Scientist: Our target is the YlqD protein from Domibacillus, possibly just one domain of it, and the binder is a 63-residue minibinder.

Target: MHILQTVSVVQVVTDSLKQNRMNAYEQQKRRLERETAQLLFEKKKAERGGSKQAEAAARFQIEIDQRHEKLAVVEFQISQLDQLPLGTELKERDIQSIVDIKTGDHFDGKTGGTIVVKDGVIVEIRTEG

Starting binder: MIGFQKLLAELGAPGKSTPEILAALRRKVEEQRREAGITEISMPTADELMSALREIAAELRRQ

Folding the sequences together gives this model.
């Protein structure tokens, strides 16, 4: 009988990994800053349109608040990434594997193992019993 | 870190510097993960950050 098992994928923190992810975070941060500046401009323009535009200004403020939250997230992620020691095993995601089971197999409720990736190469496969 | 200061002000708790906010967030996320029994190391999620930030803002408002 075949079943699905969850397998964890972890990445080894290397200089290349940090550099690539930092570049992506910085690009996201710059994009969010530009969007926030444009939204603030549109909000101020709507406010100068008088009381009839108060609903439009409020809608822009909602969009600005959402960008502030996303900026806070990416700023925290940049700080955390910068502080990760080289060699740290960073949890990436879960994937599924197919395993064959039969009468007599040990079953303790644990699921799959861990795949360790370093710079695009699987360097270790851990199994859990 | 204009984002953190504006977000804290919107939650009613202005006045924290960027290094102070980052240190407090780090401690709070570590506490929440420890209480949840999470031992894996991963990048903080938006949900974890927002939960920690709301708790910090609430603590500041009580002062």
């Amino acid at each position: 009988m075949h079943i699905l098992q969850t397998v964890s994928v972890v990445q080894v923190v290397t200089d290349s990994l940090k550099q690539n992810r930092m570049n992506a975070y910085e690009q996201q941060k710059r994009r969010l800053e530009r969007e926030t500046a444009q939204l603030l401009f549109e909000k101020k323009k709507a406010e100068r349109g008088g009381s009839k535009q108060a609903e439009a200004a409020a809608r822009f403020q909602i969009e600005i608040d959402q960008r502030h939250e996303k900026l806070a997230v990416v700023e925290f992620q940049i700080s955390q990434l910068d502080q990760l020691p080289l060699g740290t095993e960073l949890k990436e995601r879960d994937i599924q594997s197919i395993v064959d089971i039969k009468t007599g197999d040990h079953f303790d409720g644990k699921t799959g193992g861990t795949i360790v990736v370093k710079d695009g190469v699987i360097v270790e496969i851990r199994t859990e019993g | 870190m204009i984002g953190f200061q504006k977000l804290l002000a919107e939650l009613g708790a202005p006045g924290k510097s960027t290094p102070e906010i980052l240190a407090a967030l780090r401690r709070k996320v570590e506490e929440q993960r420890r209480e949840a029994g999470i031992t894996e190391i991963s990048m903080p999620t938006a949900d974890e950050l927002m939960s920690a930030l709301r708790e910090i803002a609430a603590e500041l408002r009580r002062q």

Where do they meet?

Colleague: Along a helical stretch of the target from Asp65 to Gln83, at its helical Tyr25, and on its strand from Thr88 to Lys91. The structures and binding effects here all come from computation, not measurement.

Scientist: The starting binder is our current lead, then. Its Leu7, in helix 1, rests against target Glu69. What does Leu7Ala do?

Colleague: Predicted binding is about the same. Alanine only grazes target His68 and Ala72, while binder Glu10 settles against target Asp65. The leucine seems dispensable, but an edit is kept only if it helps.

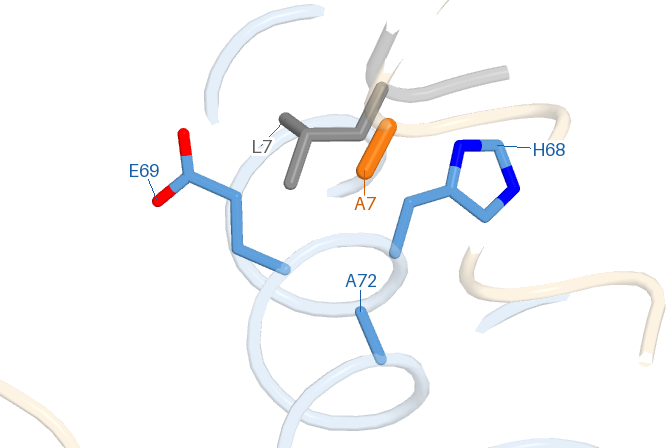
Leu7Ala, with the old side chain gray, the new one orange, and target His68, Glu69 and Ala72 blue. These views use one predicted model apiece and draw its polar contacts as dashes; the text counts only contacts that most of the models share.

Scientist: Binder Glu10, also in helix 1, lies near another negative charge, target Asp65. What about Glu10Asp?

Colleague: No real change in affinity is expected. The shorter acid has no stable contact with the target, which suggests the neighboring charges cost little.

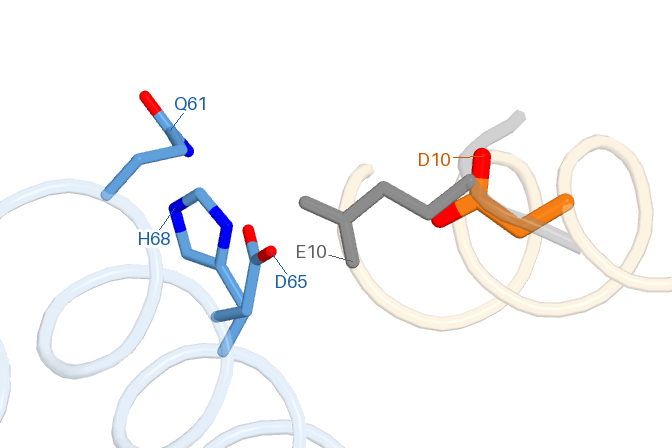
Glu10Asp with target Gln61, Asp65 and His68.

Scientist: In helix 2, binder Leu22 leans on target Phe76 and Ser79. How does Leu22Val fare?

Colleague: It is predicted to impair binding. Valine hardly reaches either residue, and binder Pro44 and Ala46 lose touch with target Gln80 and Val73, respectively. In this design, the shorter side chain may loosen the surrounding fit.

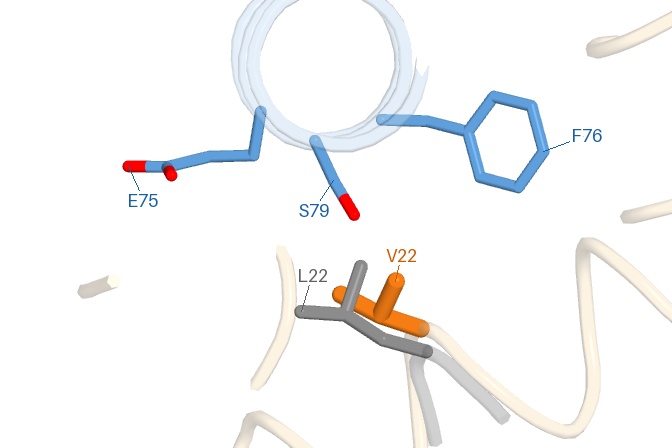
Leu22Val with target Glu75, Phe76 and Ser79.

Scientist: Suppose Leu22Arg comes with Ile41Leu. Binder Ile41, in the loop, touches target Thr88 and forms a backbone-to-backbone hydrogen bond with target Lys91.

Colleague: Expected affinity holds level. The binder shifts, trading some contacts for others. Arg22 still meets target Phe76, while Leu41 moves to target Leu90 and retains the backbone bond. Arginine's long hydrocarbon stem may stand in for leucine.

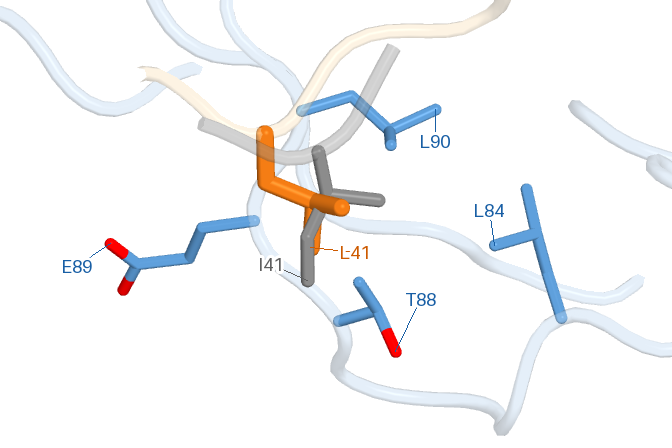
Ile41Leu with target Leu84, Thr88, Glu89 and Leu90.

Scientist: Back in helix 1, binder Lys6 lies against target His68. And Lys6Leu?

Colleague: That makes little predicted difference. Leucine also meets His68, so the contact probably needs no positive charge.

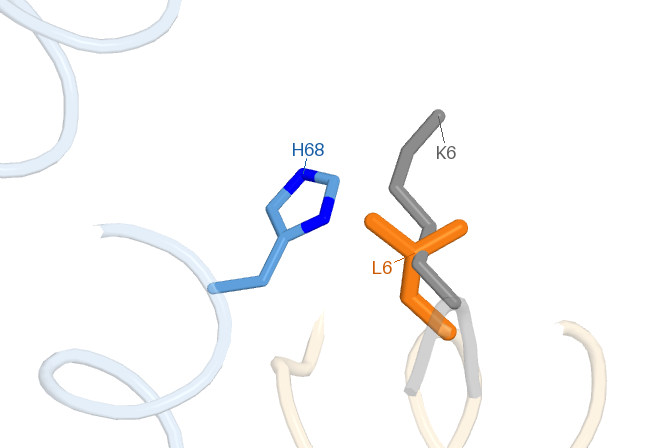
Lys6Leu beside target His68.

Scientist: Binder Met43, in the loop, nestles among target Tyr25, Gln77, Gln80, Leu81 and Leu90. Binder Met50, in helix 3, touches target Glu69. What follows from Met43Ser with Met50His?

Colleague: A predicted loss. Ser43 only brushes target Arg21 and Leu90, while His50 stays against Glu69 and hydrogen-bonds to it. A small polar serine probably leaves a largely hydrophobic pocket unfilled, though the effects of the two edits cannot be separated.

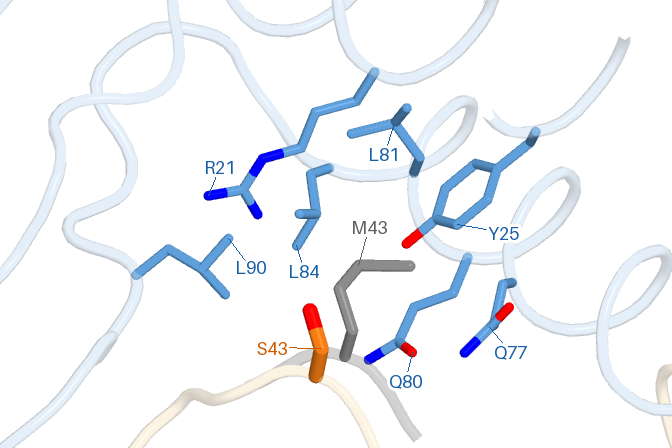
Met43Ser with target Tyr25, Gln77, Gln80, Leu81 and Leu90.

Scientist: Binder Gly3, in helix 1, scarcely reaches target His68 and Glu75. What happens with Gly3Lys?

Colleague: Modelled binding hardly moves. Lysine lies against His68, but binder Met50 leaves target Glu69, so the changes may offset each other.

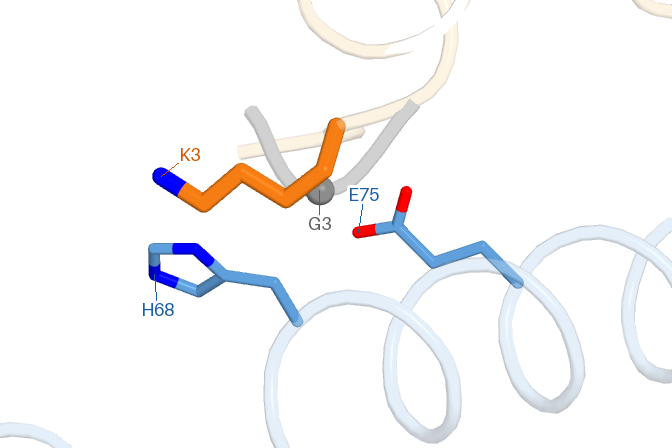
Gly3Lys with target His68 and Glu75.

Scientist: And Lys6His, at the binder position that touches target His68?

Colleague: The prediction is again neutral, so the starting binder remains the current lead. Histidine maintains the His68 contact, another sign of a tolerant position.

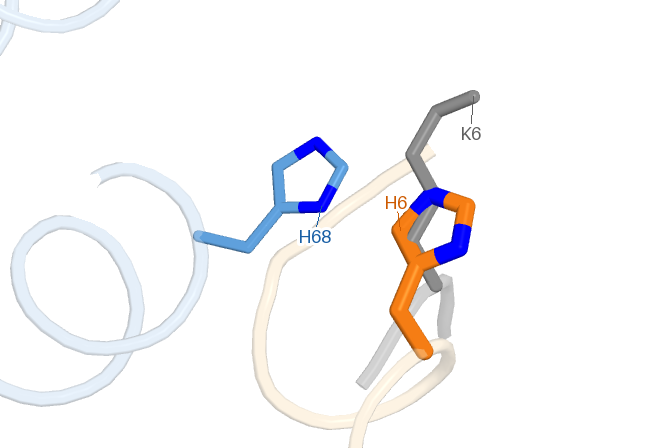
Lys6His beside target His68.

Scientist: In helix 3, binder Leu49 sits against target Val73 and Phe76. What does Leu49Ile do?

Colleague: It is predicted to improve binding, and this design becomes the current lead. Isoleucine keeps those contacts and adds target Gln77, while binder Met50 reaches Val73. Branching nearer the backbone may fit this surface better, even though binder Arg26 loses its hydrogen bonds to target Gln80 and Gln83.

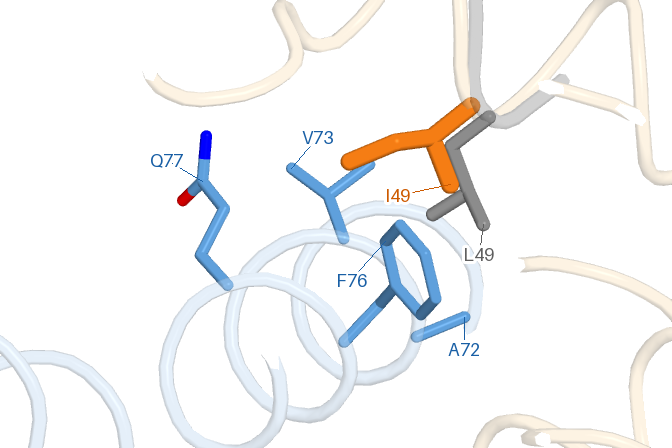
Leu49Ile with target Ala72, Val73, Phe76 and Gln77.

Scientist: Binder Leu25, in helix 2, also touches target Phe76. How about Leu25Tyr?

Colleague: That is expected to reduce affinity sharply. Tyrosine still meets Phe76, and binder Arg26 regains its bond to target Gln83, so the contacts do not explain it. Perhaps a rigid ring with a polar hydroxyl fits poorly in this space.

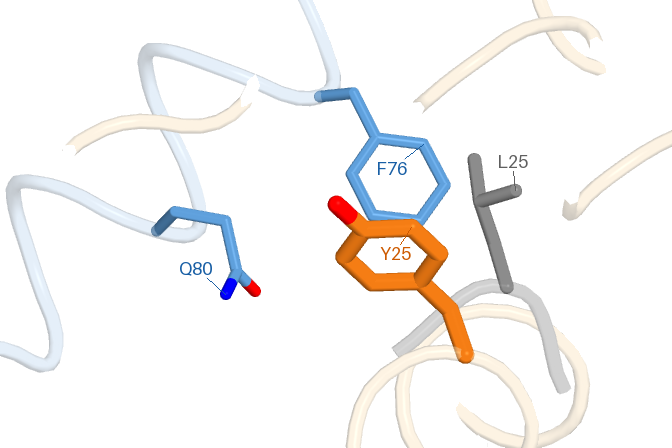
Leu25Tyr with target Phe76 and Gln80.

Scientist: What if binder Lys6, still against target His68, undergoes Lys6Arg?

Colleague: Predicted affinity matches the current lead's fairly closely. Arginine keeps the contact and adds a hydrogen bond to His68, which may do little more than replace a bond to water.

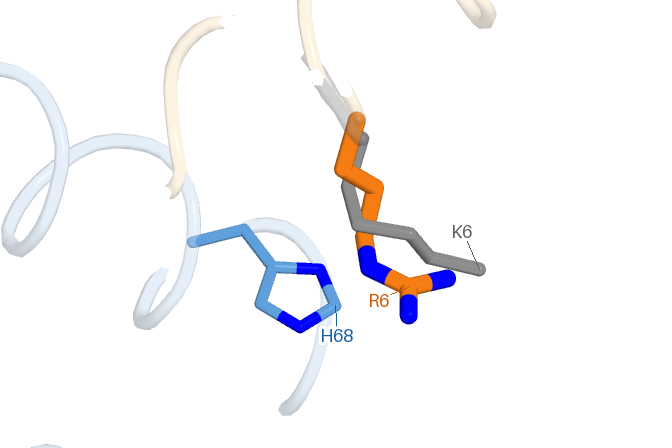
Lys6Arg beside target His68.

Scientist: Now take Lys6Ala together with Ser42Ala. Binder Ser42, in the loop, only skims target Leu90 and Lys91.

Colleague: Neither a gain nor a loss is predicted. Ala6 still touches target His68, and Ala42 remains as marginal as serine. Neither original side chain appears essential.

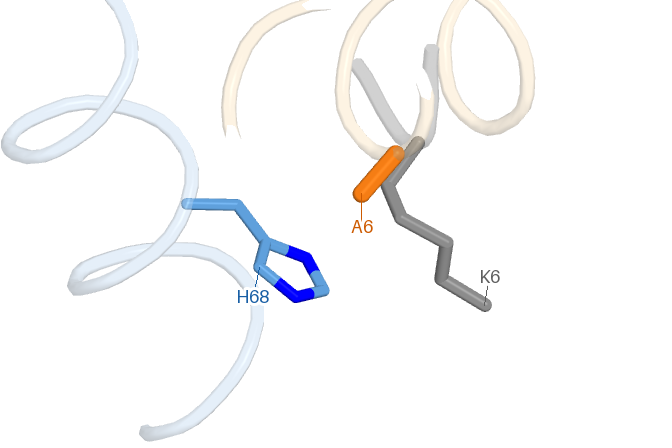
Lys6Ala beside target His68.

Scientist: Returning to binder Leu25, against target Phe76, what does Leu25Met give?

Colleague: Essentially unchanged binding in the predictions. Methionine preserves the Phe76 contact. Being flexible and nonpolar, it can probably adapt to the space where tyrosine cannot.

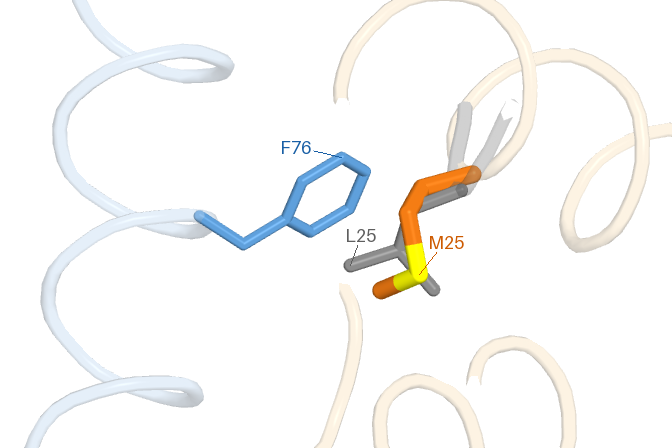
Leu25Met beside target Phe76.

Scientist: Binder Phe4, in helix 1, covers target Ala72, Glu75 and Phe76. What about Phe4Ala?

Colleague: It is expected to enhance affinity, and joins Leu49Ile in the current lead. Alanine still touches Ala72, and the backbones of binder Ala4 and Ile2 now hydrogen-bond to Glu75. Removing the ring may let that acid approach the start of the helix, where free backbone NH groups suit a negative charge.

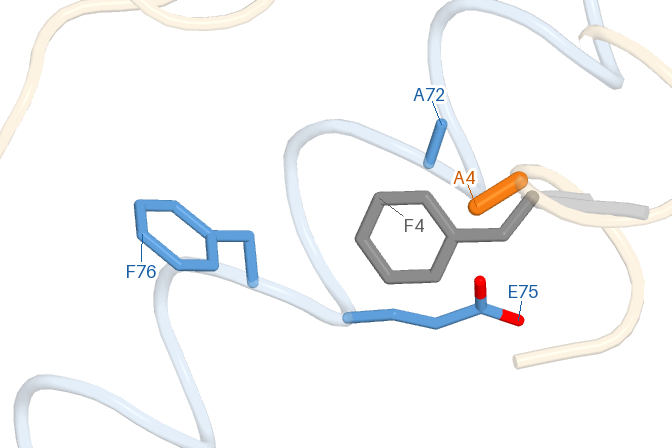
Phe4Ala with target Ala72, Glu75 and Phe76.

Scientist: In the loop, binder Glu40 lies along target Lys91 and forms a salt bridge with it. How does Glu40Phe compare?

Colleague: Computed binding is much the same. The salt bridge goes, but the ring rests against Lys91. Contact with lysine's hydrocarbon stem may compensate for the charge pair.

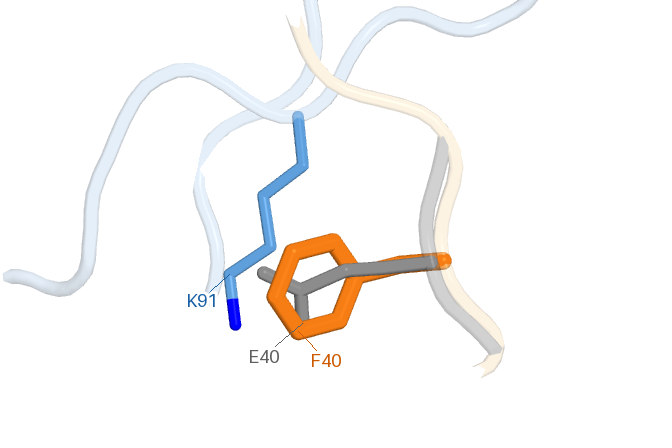
Glu40Phe beside target Lys91.

Scientist: Binder Ile2, just before helix 1, bonds to target Glu75 through its backbone, and binder Leu7 touches target Glu69. What comes of Ile2Ser with Leu7Val?

Colleague: A predicted gain, so both enter the current lead. Ser2 only grazes Glu75, while Val7 meets target His68 as well as Glu69. Valine may seat helix 1 better, but other contacts disappear, including binder Leu22's with target Ala72's helix neighbor Ser79, and neither edit can take the credit alone.

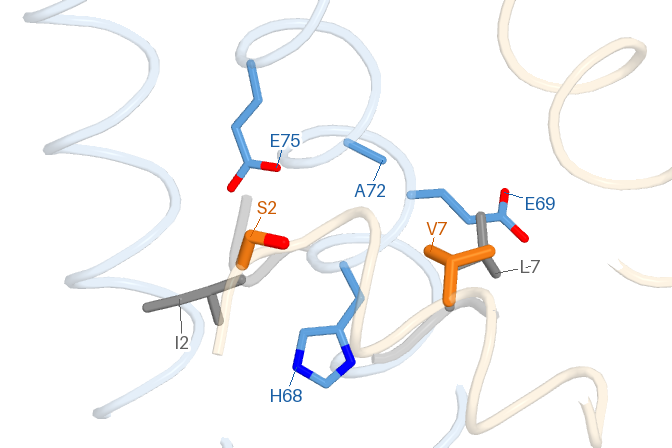
Leu7Val and Ile2Ser with target His68, Glu69, Ala72 and Glu75.

Scientist: Binder Arg26, in helix 2, now lies against target Phe76 and hydrogen-bonds to target Gln83. And Arg26Lys?

Colleague: Affinity is expected to stay about level. Lysine does both jobs, so a long stem with a hydrogen-bonding tip seems sufficient.

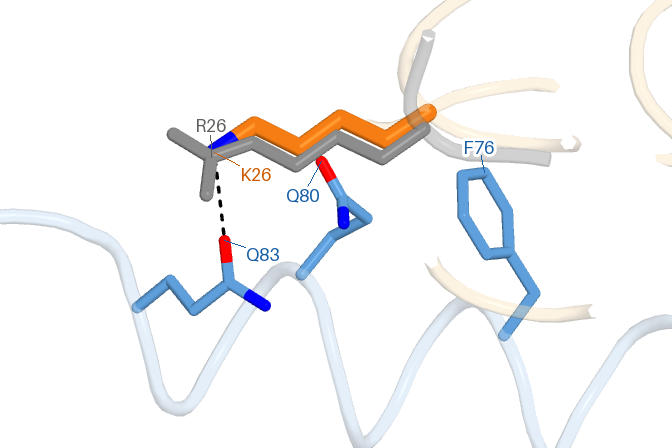
Arg26Lys with target Phe76, Gln80 and Gln83.

Scientist: What does Leu22Val do in the current lead, where binder Leu22 rests on target Phe76 alone?

Colleague: This time predicted binding barely changes. Valine keeps hold of Phe76, unlike before. The intervening edits may position helix 2 so that a shorter side chain suffices.

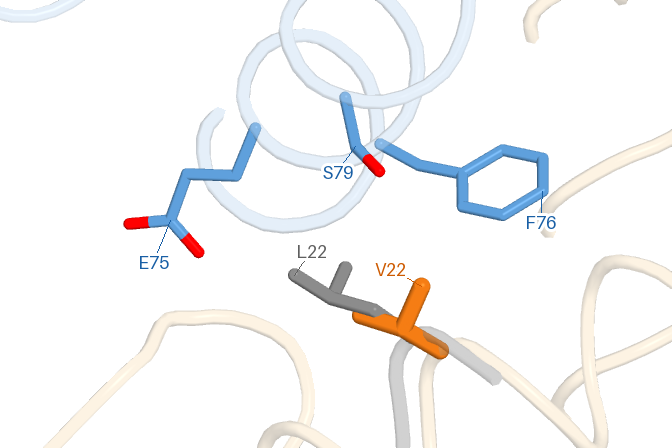
Leu22Val with target Glu75, Phe76 and Ser79.

Scientist: Binder Pro44, in the loop, touches target Phe76 and Gln80, and its backbone bonds to target Gln77. Binder Leu53, in helix 3, just brushes target Ala72. What about Pro44Ile with Leu53Phe?

Colleague: Together they are predicted to impair binding. Ile44 meets Phe76 and makes backbone hydrogen bonds to Gln77 and Gln80, and Phe53 rests on Ala72. However, binder Ile49 loses Gln77 and binder Met50 loses target Val73. A looser loop or the bulkier ring might displace helix 3; either edit could be responsible.

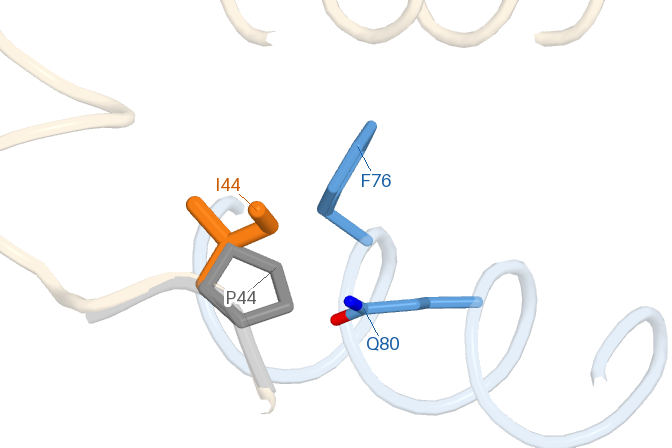
Pro44Ile with target Phe76 and Gln80.

Scientist: Which design comes out best overall?

Colleague: The one carrying Ile2Ser, Phe4Ala, Leu7Val and Leu49Ile. It shows a large predicted gain over the start, and its interface is modelled with confidence.

Its sequence: MSGAQKVLAELGAPGKSTPEILAALRRKVEEQRREAGITEISMPTADEIMSALREIAAELRRQ

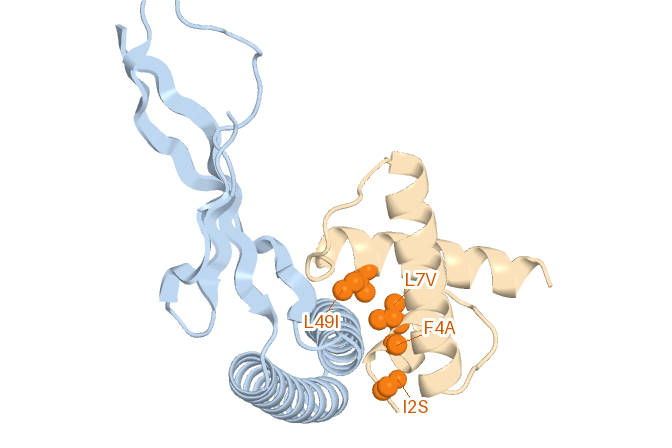
The whole final complex, with the target pale blue, the binder pale orange, and side chains that differ from the start as orange spheres.

Scientist: So what does this target want from a binder?

Colleague: The predictions favor nonpolar cover for target Phe76 and Val73. Binder Leu22, Leu25, Val29, Pro44, Ile49 and the stem of Arg26 surround Phe76, while binder Ala46, Ile49 and Met50 meet Val73. Isoleucine is preferred to leucine at 49, leucine or methionine suits 25, and arginine or lysine at 26 reaches target Gln83.

In the binder's loop, they favor keeping Met43 in its pocket and the backbone at 41 paired with target Lys91. In helix 1, they favor a small residue at 4, with the nearby backbone bonding to target Glu75, and Val7 together with Ser2. Binder position 6 accepts varied side chains, and 40 does not need its salt bridge.

Above all, the predictions argue against tyrosine at binder position 25. They also disfavor Ser43 with His50 and Ile44 with Phe53, despite the new hydrogen bonds, while the cost of valine at 22 depends on the rest of the design.